Scientist: The target is Transcription regulator PadR N-terminal domain-containing protein: MKESQLLKGVLEGCVLEIISKKAIYGYELIQSLKEMGFDKIVAGTIYPLLQKLEKQGIIYGEMRPSPDGPDRKYFSLSDAGKERLGEFWDQWQELVTKVERIKKEGKEW

The starting nanobody, numbered sequentially along its chain, is: QVQLVESGGGLVQAEGSLRLSCLVSGDLFATKSVGWYRQAPGKQREFVARISWFGQPLYADSVRGRFTISKDNSKKTLYLQMGSLQPEDTAVYYCRLGASSSYWGQGTQVTVSS

In silico complex, binder last:
């Protein structure tokens, strides 16, 4: 399985987590993902995801002045986005538990 | 069996404070997120605050800065410290354990008079 297929299941949750910490614009989000070890993340993956989340009302954007350049669109979680993020972390914990149980109990086969 | 019991509701004047508690039975408290929701008469139940199983809080925009969520895993108790209360905070407050597969308390009434 390629890393990109495995990442597909969790990327939205990672993006929502980063946005939950502070309002952030797209380039800054991409750099944050790279700093966390997602070295191959590119704008062509992230911006369509941000557009989808905004259309769904999960995040909302606001143009703000930037001290270091032109005005930028900053994203924040809506209340629905905060709920989606909570669901992601619970689902992640459940998935990890199930996968680890298969690994442990598979030894007995 | 999981049971959630809210307490601490009551009548309070505007700008006042109130502390809600939710005692959770069973072993799931430390492994699932826990949170508070509220429902005013004639309105949909709405998210108030949630704390993840690893301790990260999130707040609805309408309560951020006024409410503080916390939990004590050893006492299996979830808390909501509510400050600067306004009449629009009047609602039944519900404790929730989990997200997709979740458990709810029966609620505690909070009434804020002007």
């Amino acid at each position: 399985m390629k890393e990109s297929q495995l990442l597909k299941g969790v990327l939205e949750g990672c993006v929502l987590e980063i946005i939950s910490k502070k309002a952030i614009y797209g380039y800054e989000l991409i750099q944050s993902l790279k700093e966390m070890g997602f070295d191959k993340i590119v704008a062509g993956t992230i911006y369509p995801l941000l557009q989808k989340l905004e259309k769904q009302g999960i995040i909302y954007g606001e143009m703000r002045p930037s001290p270091d350049g032109p005005d930028r669109k900053y994203f924040s979680l809506s209340d629905a986005g905060k709920e989606r993020l909570g669901e992601f972390w619970d689902q992640w914990q459940e998935l990890v538990t199930k996968v680890e149980r298969i690994k442990k109990e598979g030894k007995e086969w | 069996q999981v049971q959630l019991v809210e307490s601490g509701g009551g009548l309070v004047q505007a700008e006042g404070s109130l502390r809600l508690s939710c005692l959770v039975s069973g072993d799931l408290f430390a492994t699932k997120s826990v949170g508070w929701y509220r429902q005013a008469p004639g309105k949909q139940r709405e998210f108030v605050a949630r704390i993840s199983w690893f301790g990260q809080p999130l707040y609805a925009d309408s309560v951020r800065g006024r409410f503080t969520i916390s939990k004590d895993n050893s006492k299996k108790t979830l808390y909501l410290q509510m400050g600067s209360l306004q009449p629009e905070d009047t609602a039944v407050y519900y404790c929730r354990l989990g997200a997709s597969s979740s458990y709810w308390g029966q609620g505690t009434q909070v009434t804020v008079s002007s």

All the structures and effects on binding here are computed predictions, not measurements.

Is W53Y harmful or helpful to the complex with the target?

Colleague: Helpful, as predicted. Tryptophan at this CDR2 position rests against the target's Q93. Tyrosine keeps that contact, adds a hydrogen bond to Q93 and also packs against the target's W89. An aromatic ring with a polar tip seems to suit a patch where a tryptophan lies beside an amide. W53Y joins the parent sequence.

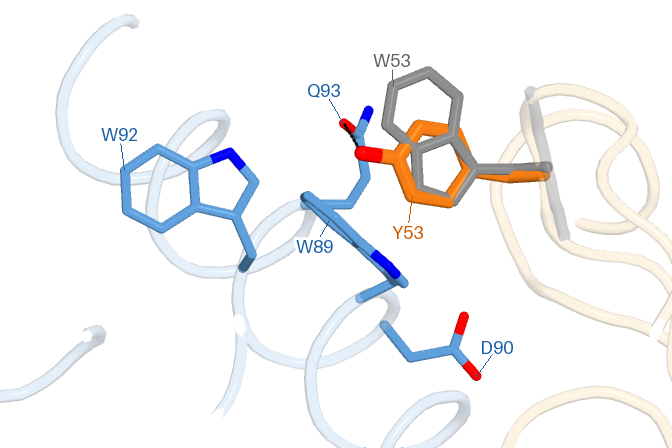
W53Y near the target's W89, D90 and Q93, with the old side chain gray, the new one orange and target residues blue. Only one of the repeated predictions is pictured each time, with dashes for its possible hydrogen bonds; only those that persist from model to model count as bonds in the text.

Scientist: What do you predict T31Q/Y53H does to target engagement?

Colleague: Probably much weaker engagement. In the parent sequence, T31 of CDR1 only grazes the target's Q93, while Y53 engages both W89 and Q93. With both mutations, the nanobody has no reliable placement, so there are no new contacts to interpret. Losing the tyrosine could explain it, but this candidate cannot separate the two changes. Neither is kept.

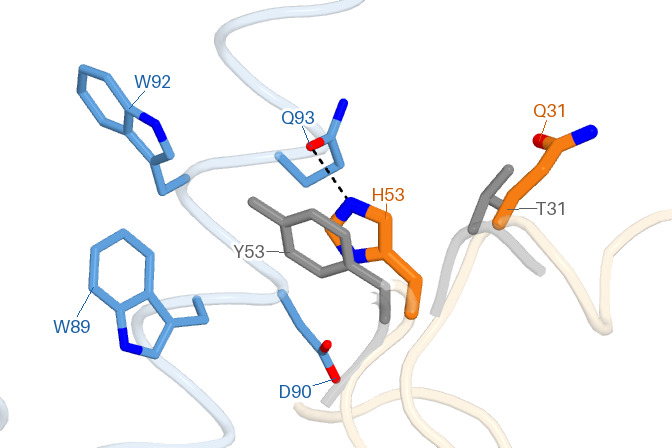
T31Q/Y53H, shown with the target's W89, D90, W92 and Q93.

Scientist: Is binding gained or reduced with R50D?

Colleague: Neither; predicted binding is about the same. The CDR2 arginine only brushes the target's G86 and D90, and aspartate makes no lasting contact. The hydrogen bond from the binder's S100 to the target's Q91 also disappears. Tolerating a charge reversal suggests that position 50 contributes little. The parent sequence keeps R50.

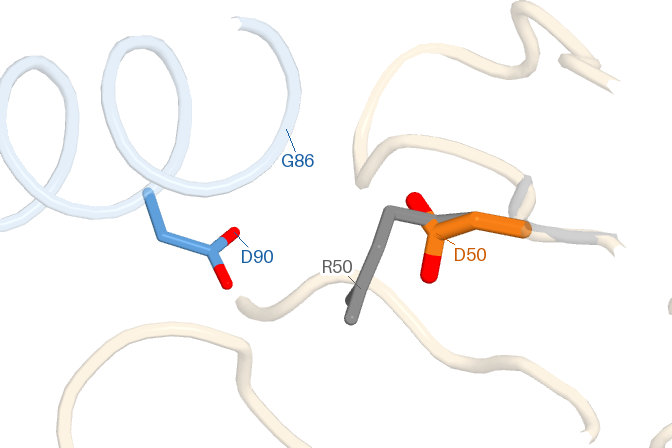
R50D beside the target's G86 and D90.

Scientist: Does R96F harm or help the complex?

Colleague: Neither; it is predicted to be roughly neutral. R96 in CDR3 has only a glancing contact with the target's E83, so there is apparently little to lose. Phenylalanine finds no steady partner. The binder's R50 gains a hydrogen bond to the backbone of E83, with no net benefit, and the mutation is left out.

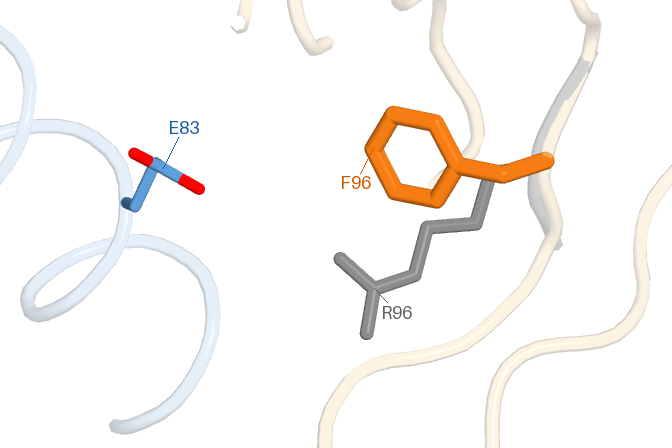
R96F with the target's E83.

Scientist: What should Y53H alone do to engagement?

Colleague: Probably weaken it greatly. Tyrosine's packing on the target's W89 and Q93 and its hydrogen bond to Q93 give way to an uncertain complex. Histidine is aromatic too, but smaller and more polar, and may not cover the same surface. This mutation is enough to reproduce the collapse of the earlier pair, though T31Q alone remains unknown. Y53 stays.

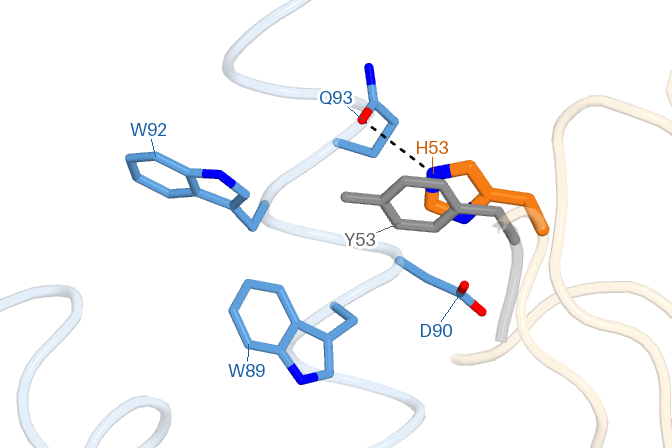
Y53H among the target's W89, D90, W92 and Q93.

Scientist: Do we gain or lose binding with F54I?

Colleague: We lose a great deal, by prediction. F54 in CDR2 lies against the target's W89, and with isoleucine no dependable binding arrangement emerges. Both side chains are hydrophobic, so the flat ring probably matters: a branched chain cannot offer tryptophan the same broad face. We keep F54.

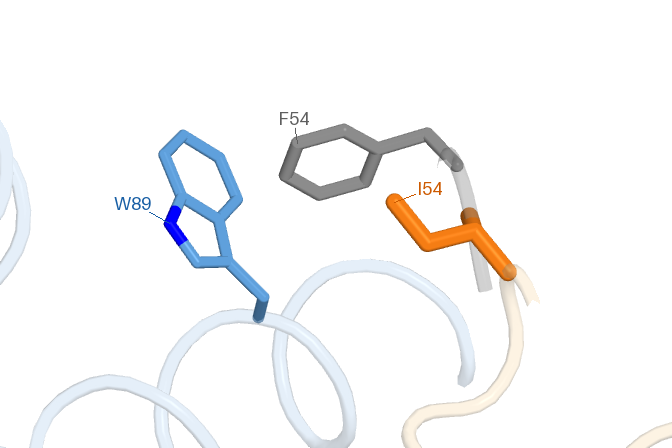
F54I next to the target's W89.

Scientist: Is L58W harmful or helpful?

Colleague: Harmful, in the prediction. L58 in CDR2 packs against the target's K82 and L85. Tryptophan retains both and reaches G86 and W89 as well, so the contacts alone don't explain the setback. Its bulk may disturb the fit against that helix. Touching more of the target is not necessarily better, and leucine stays.

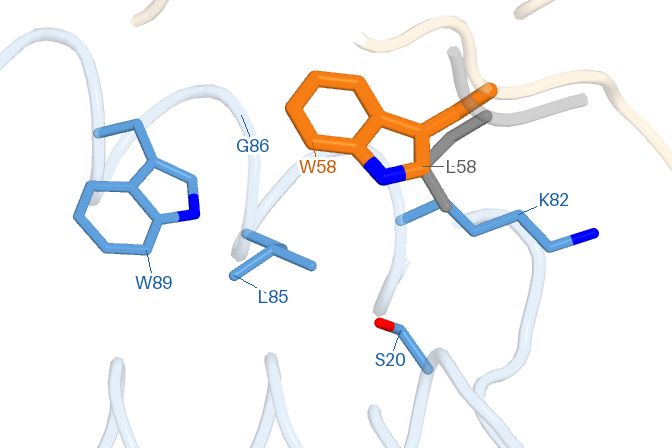
L58W with the target's S20, K82, L85, G86 and W89.

Scientist: Predict the consequence of Y53R for target engagement.

Colleague: Probably far weaker engagement. Arginine can in principle lie against a tryptophan and donate hydrogen bonds. Here, though, tyrosine's contacts with the target's W89 and Q93 are replaced by no trustworthy pose. A flexible, charged chain seems a poor substitute for a rigid ring, and the parent sequence is unchanged.

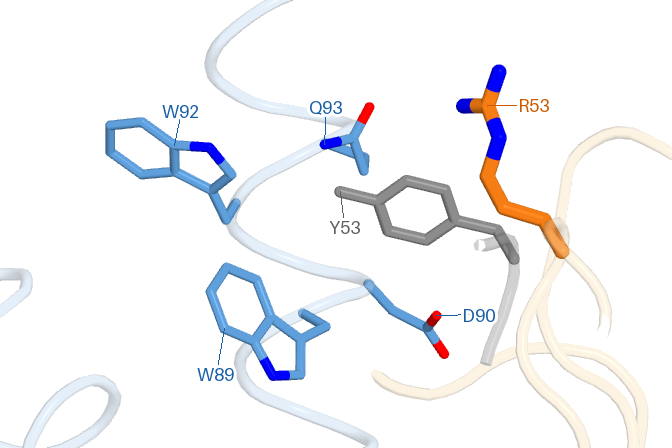
Y53R near the target's W89, D90, W92 and Q93.

Scientist: Is binding gained or reduced with Q56H/S100T?

Colleague: Gained, according to the prediction. In CDR2, histidine preserves the hydrogen bond that glutamine makes to the target's E17. In CDR3, S100 hydrogen-bonds to the target's Q91, whereas threonine packs against E87 and Q91. The extra methyl group may improve the fit, or the stiffer histidine may hold its bond better, but neither can be credited separately. Both enter the parent sequence.

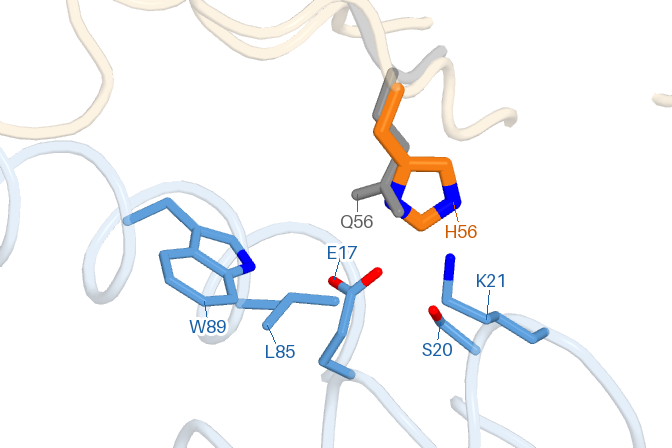
Q56H with the target's E17, S20, K21, L85 and W89.

Scientist: Would Y53L hurt or help the complex?

Colleague: It is predicted to hurt badly. Leucine is hydrophobic, but lacks the ring that tyrosine sets against the target's W89 and Q93 and the hydroxyl available for hydrogen bonding. The complex can no longer be placed with confidence. Hydrophobicity alone appears insufficient, so Y53 remains.

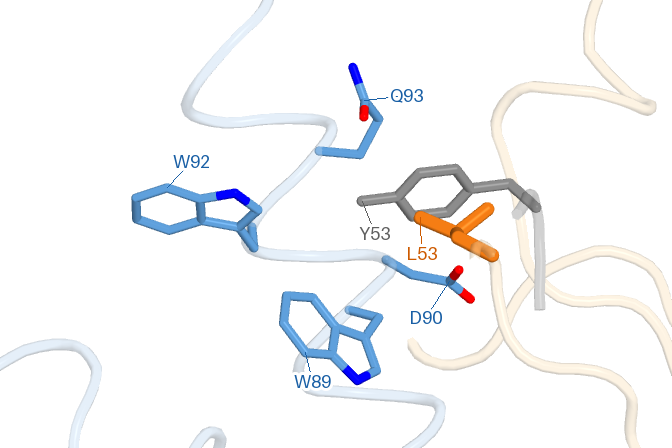
Y53L alongside the target's W89, D90, W92 and Q93.

Scientist: What do you expect for engagement with F54N?

Colleague: Probably much weaker engagement. A small polar amide replaces the ring resting on the target's W89, and no convincing pose results. Since isoleucine also fails here, the likeliest common cause is the loss of aromatic packing. The parent sequence retains phenylalanine.

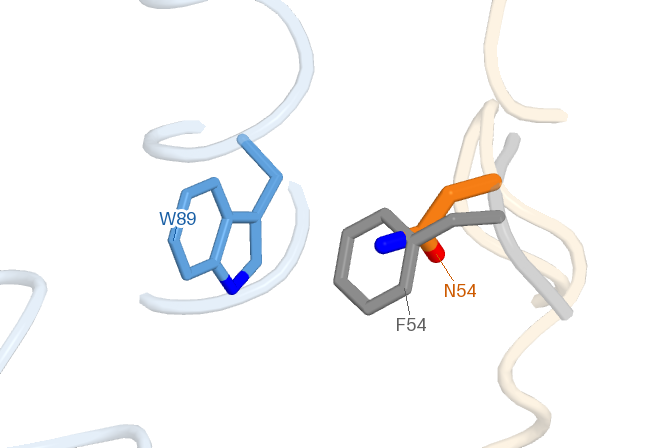
F54N beside the target's W89.

Scientist: Does binding rise or fall with Y53Q?

Colleague: Predicted binding falls sharply. Glutamine only skims the target's W89, D90 and Q93, losing tyrosine's close packing and its hydrogen bond to Q93. Being able to form hydrogen bonds is evidently not enough. The starting tryptophan works without that bond, which points to a large aromatic surface as the main requirement. Y53 is retained.

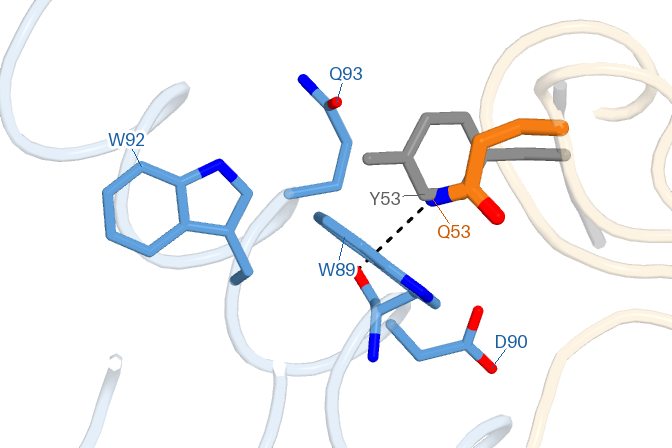
Y53Q with the target's W89, D90, W92 and Q93.

Scientist: Is S33Y harmful or helpful to the complex?

Colleague: Very harmful, as modelled. S33 in CDR1 hydrogen-bonds to the target's D90 through both its backbone and its side chain. With tyrosine, the nanobody has no well-defined position on the target. Its hydroxyl sits much farther from the backbone, and the ring probably crowds a close polar contact. Serine stays.

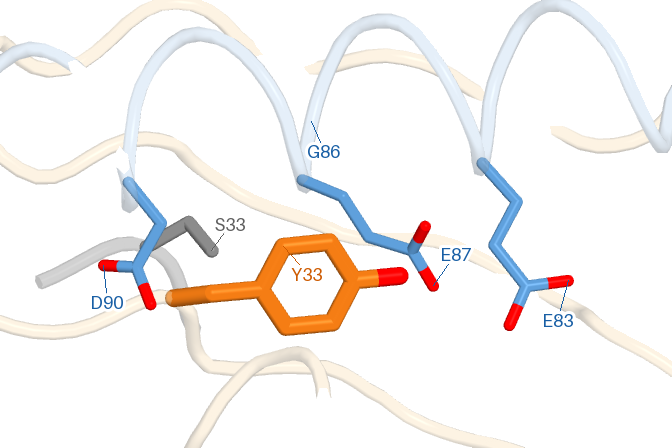
S33Y near the target's E83, G86, E87 and D90.

Scientist: How should G98S affect target engagement?

Colleague: Probably little or no change. G98 in CDR3 makes only slight contact with the target's D90, and serine adds a hydrogen bond to it. That gain may be offset by the cost of taking polar groups away from water. A small side chain is tolerated, but the parent sequence keeps glycine.

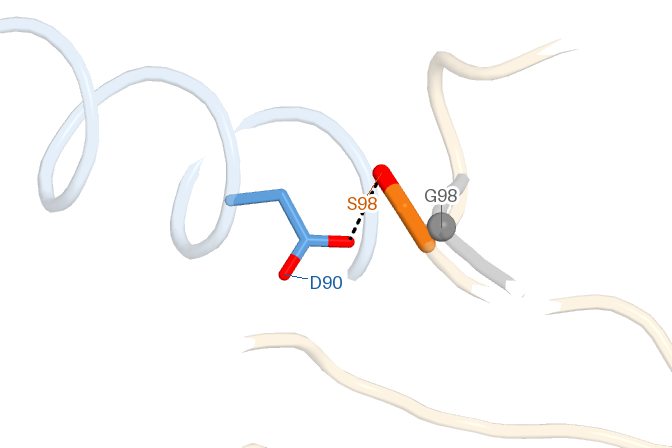
G98S next to the target's D90.

Scientist: With H56 and T100 now in the binder, is binding gained or reduced by Y53R?

Colleague: Greatly reduced, the prediction says. Arginine again leaves the complex unresolved, where tyrosine packs on the target's W89 and Q93 and hydrogen-bonds to Q93. The improvement elsewhere does not seem to relax the need for a large ring, so tyrosine stays.

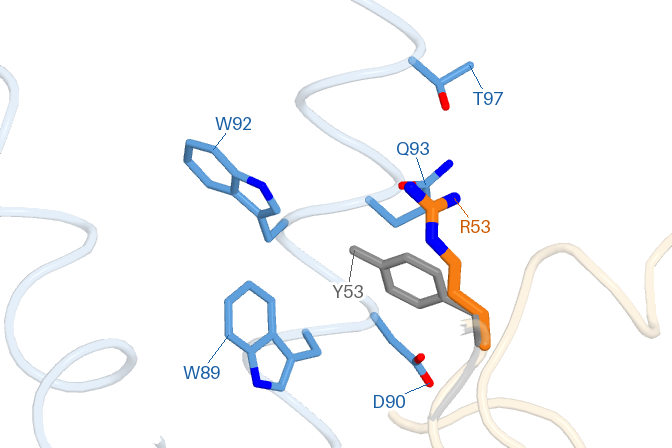
Y53R laid onto the earlier design's pose, with the target's W89, D90, W92, Q93 and T97.

Scientist: Does G98D harm or help the complex?

Colleague: The predicted harm is large. Glycine sits just within reach of the target's D90, and with aspartate there is no credible pose. Because neutral serine is tolerated, repulsion between the two carboxylates is a plausible cause, perhaps compounded by the added size. G98 remains.

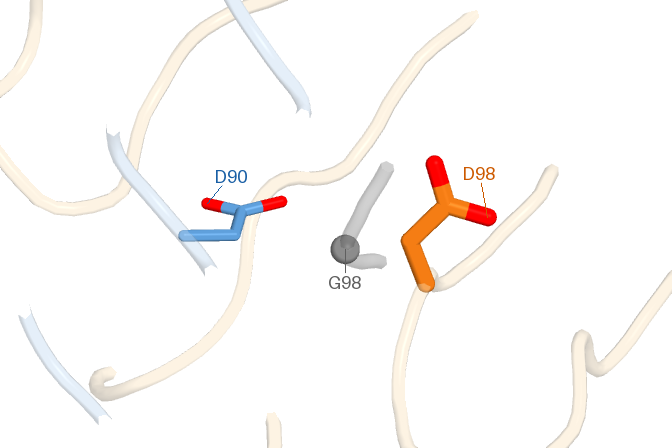
G98D beside the target's D90.

Scientist: Predict the consequence of S52L for engagement.

Colleague: Probably stronger engagement. S52 in CDR2 has no persistent contact with the target, while leucine packs against its W89, apparently extending the nonpolar cover provided by the binder's Y53 and F54. The binder's H56 also gains packing on the target's K21, and the binder's R64 no longer sits close to the target's like-charged K82. Either shift could contribute. S52L joins the parent sequence.

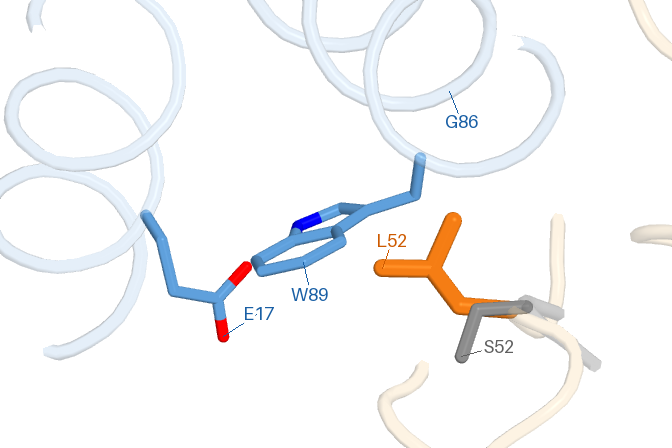
S52L with the target's E17, G86 and W89.

Scientist: Is binding gained or reduced with L52H?

Colleague: Much reduced, by prediction. Histidine still packs on the target's W89 and adds L85, but the binder's H56 loses its contact with the target's K21. Those contacts hardly account for so large a drop. Possibly a rigid polar ring is costly to bury here, where leucine fits and serine is small enough to stay clear. L52 is kept.

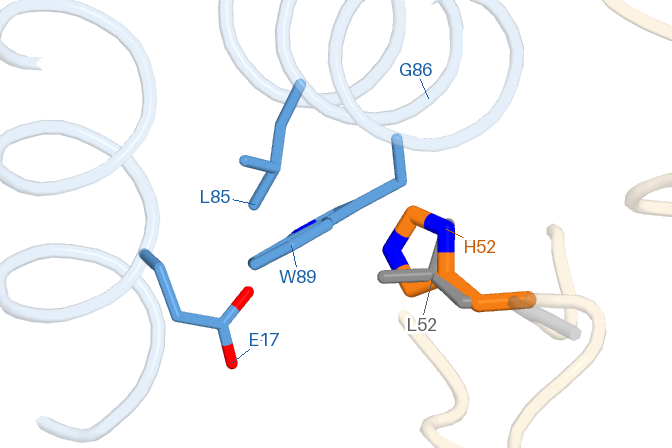
L52H near the target's E17, L85, G86 and W89.

Scientist: Is L52S/H56R harmful or helpful to the complex?

Colleague: Harmful, as predicted. Serine gives up leucine's packing on the target's W89. Arginine keeps histidine's contact with the target's K21, turns the hydrogen bond to E17 into a salt bridge and adds a hydrogen bond to S20. Undoing the beneficial S52L could explain the decline. Arginine's own effect is unknown, but its new bonds do not rescue the pair, and neither mutation is kept.

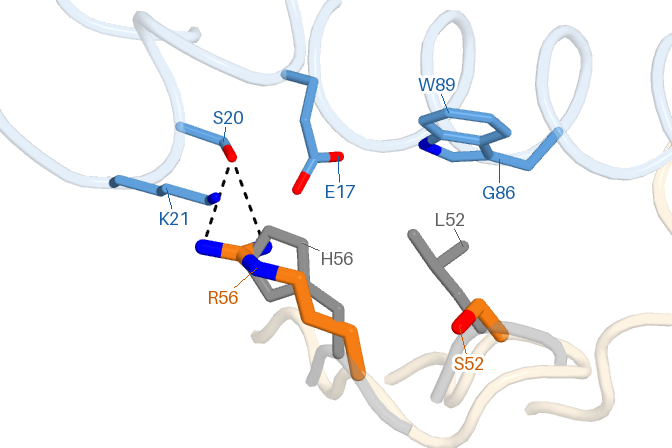
L52S/H56R with the target's E17, S20, K21, G86 and W89.

Scientist: Which design is best overall?

Colleague: The one carrying S52L/W53Y/Q56H/S100T. It is predicted to be far better than the starting nanobody, with a confidently modelled interface.

Its sequence is: QVQLVESGGGLVQAEGSLRLSCLVSGDLFATKSVGWYRQAPGKQREFVARILYFGHPLYADSVRGRFTISKDNSKKTLYLQMGSLQPEDTAVYYCRLGATSSYWGQGTQVTVSS

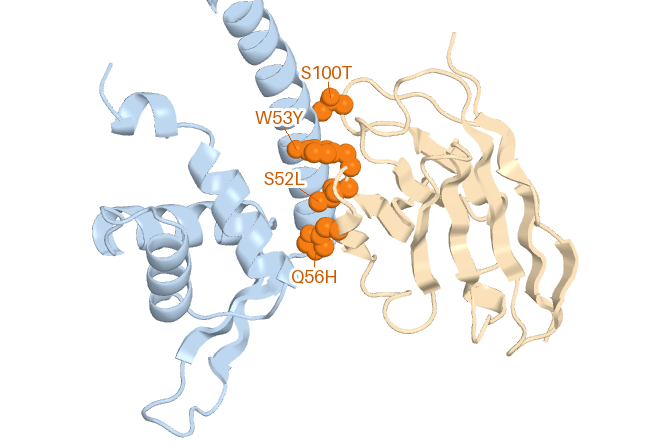
The final complex, with the target pale blue, the binder pale orange and side chains that differ from the start as orange spheres.

Scientist: What does this target want from a binder?

Colleague: The predictions favor nonpolar and aromatic cover for the target's W89 and Q93. In the binder, that means leucine at 52, phenylalanine at 54 and a large aromatic at 53, preferably tyrosine with its hydrogen bond. Around the target's D90 they favor small, uncharged residues: serine at binder position 33, and glycine or serine at 98. The binder's H56 and T100 are favored as a pair, the first meeting the target's E17 and K21, the second E87 and Q91. Leucine at 58 suits the target's K82 and L85.

The binder's Y37, F47, Y59, D61 and A99 complete the modelled interface along the target's helix from D79 to D90, though no candidate varies them. Binder positions 50 and 96 appear forgiving. The changes to avoid are giving up the large rings at 53 and 54, histidine at 52, extra bulk at 33 or 58, and a negative charge at 98, beside the target's D90.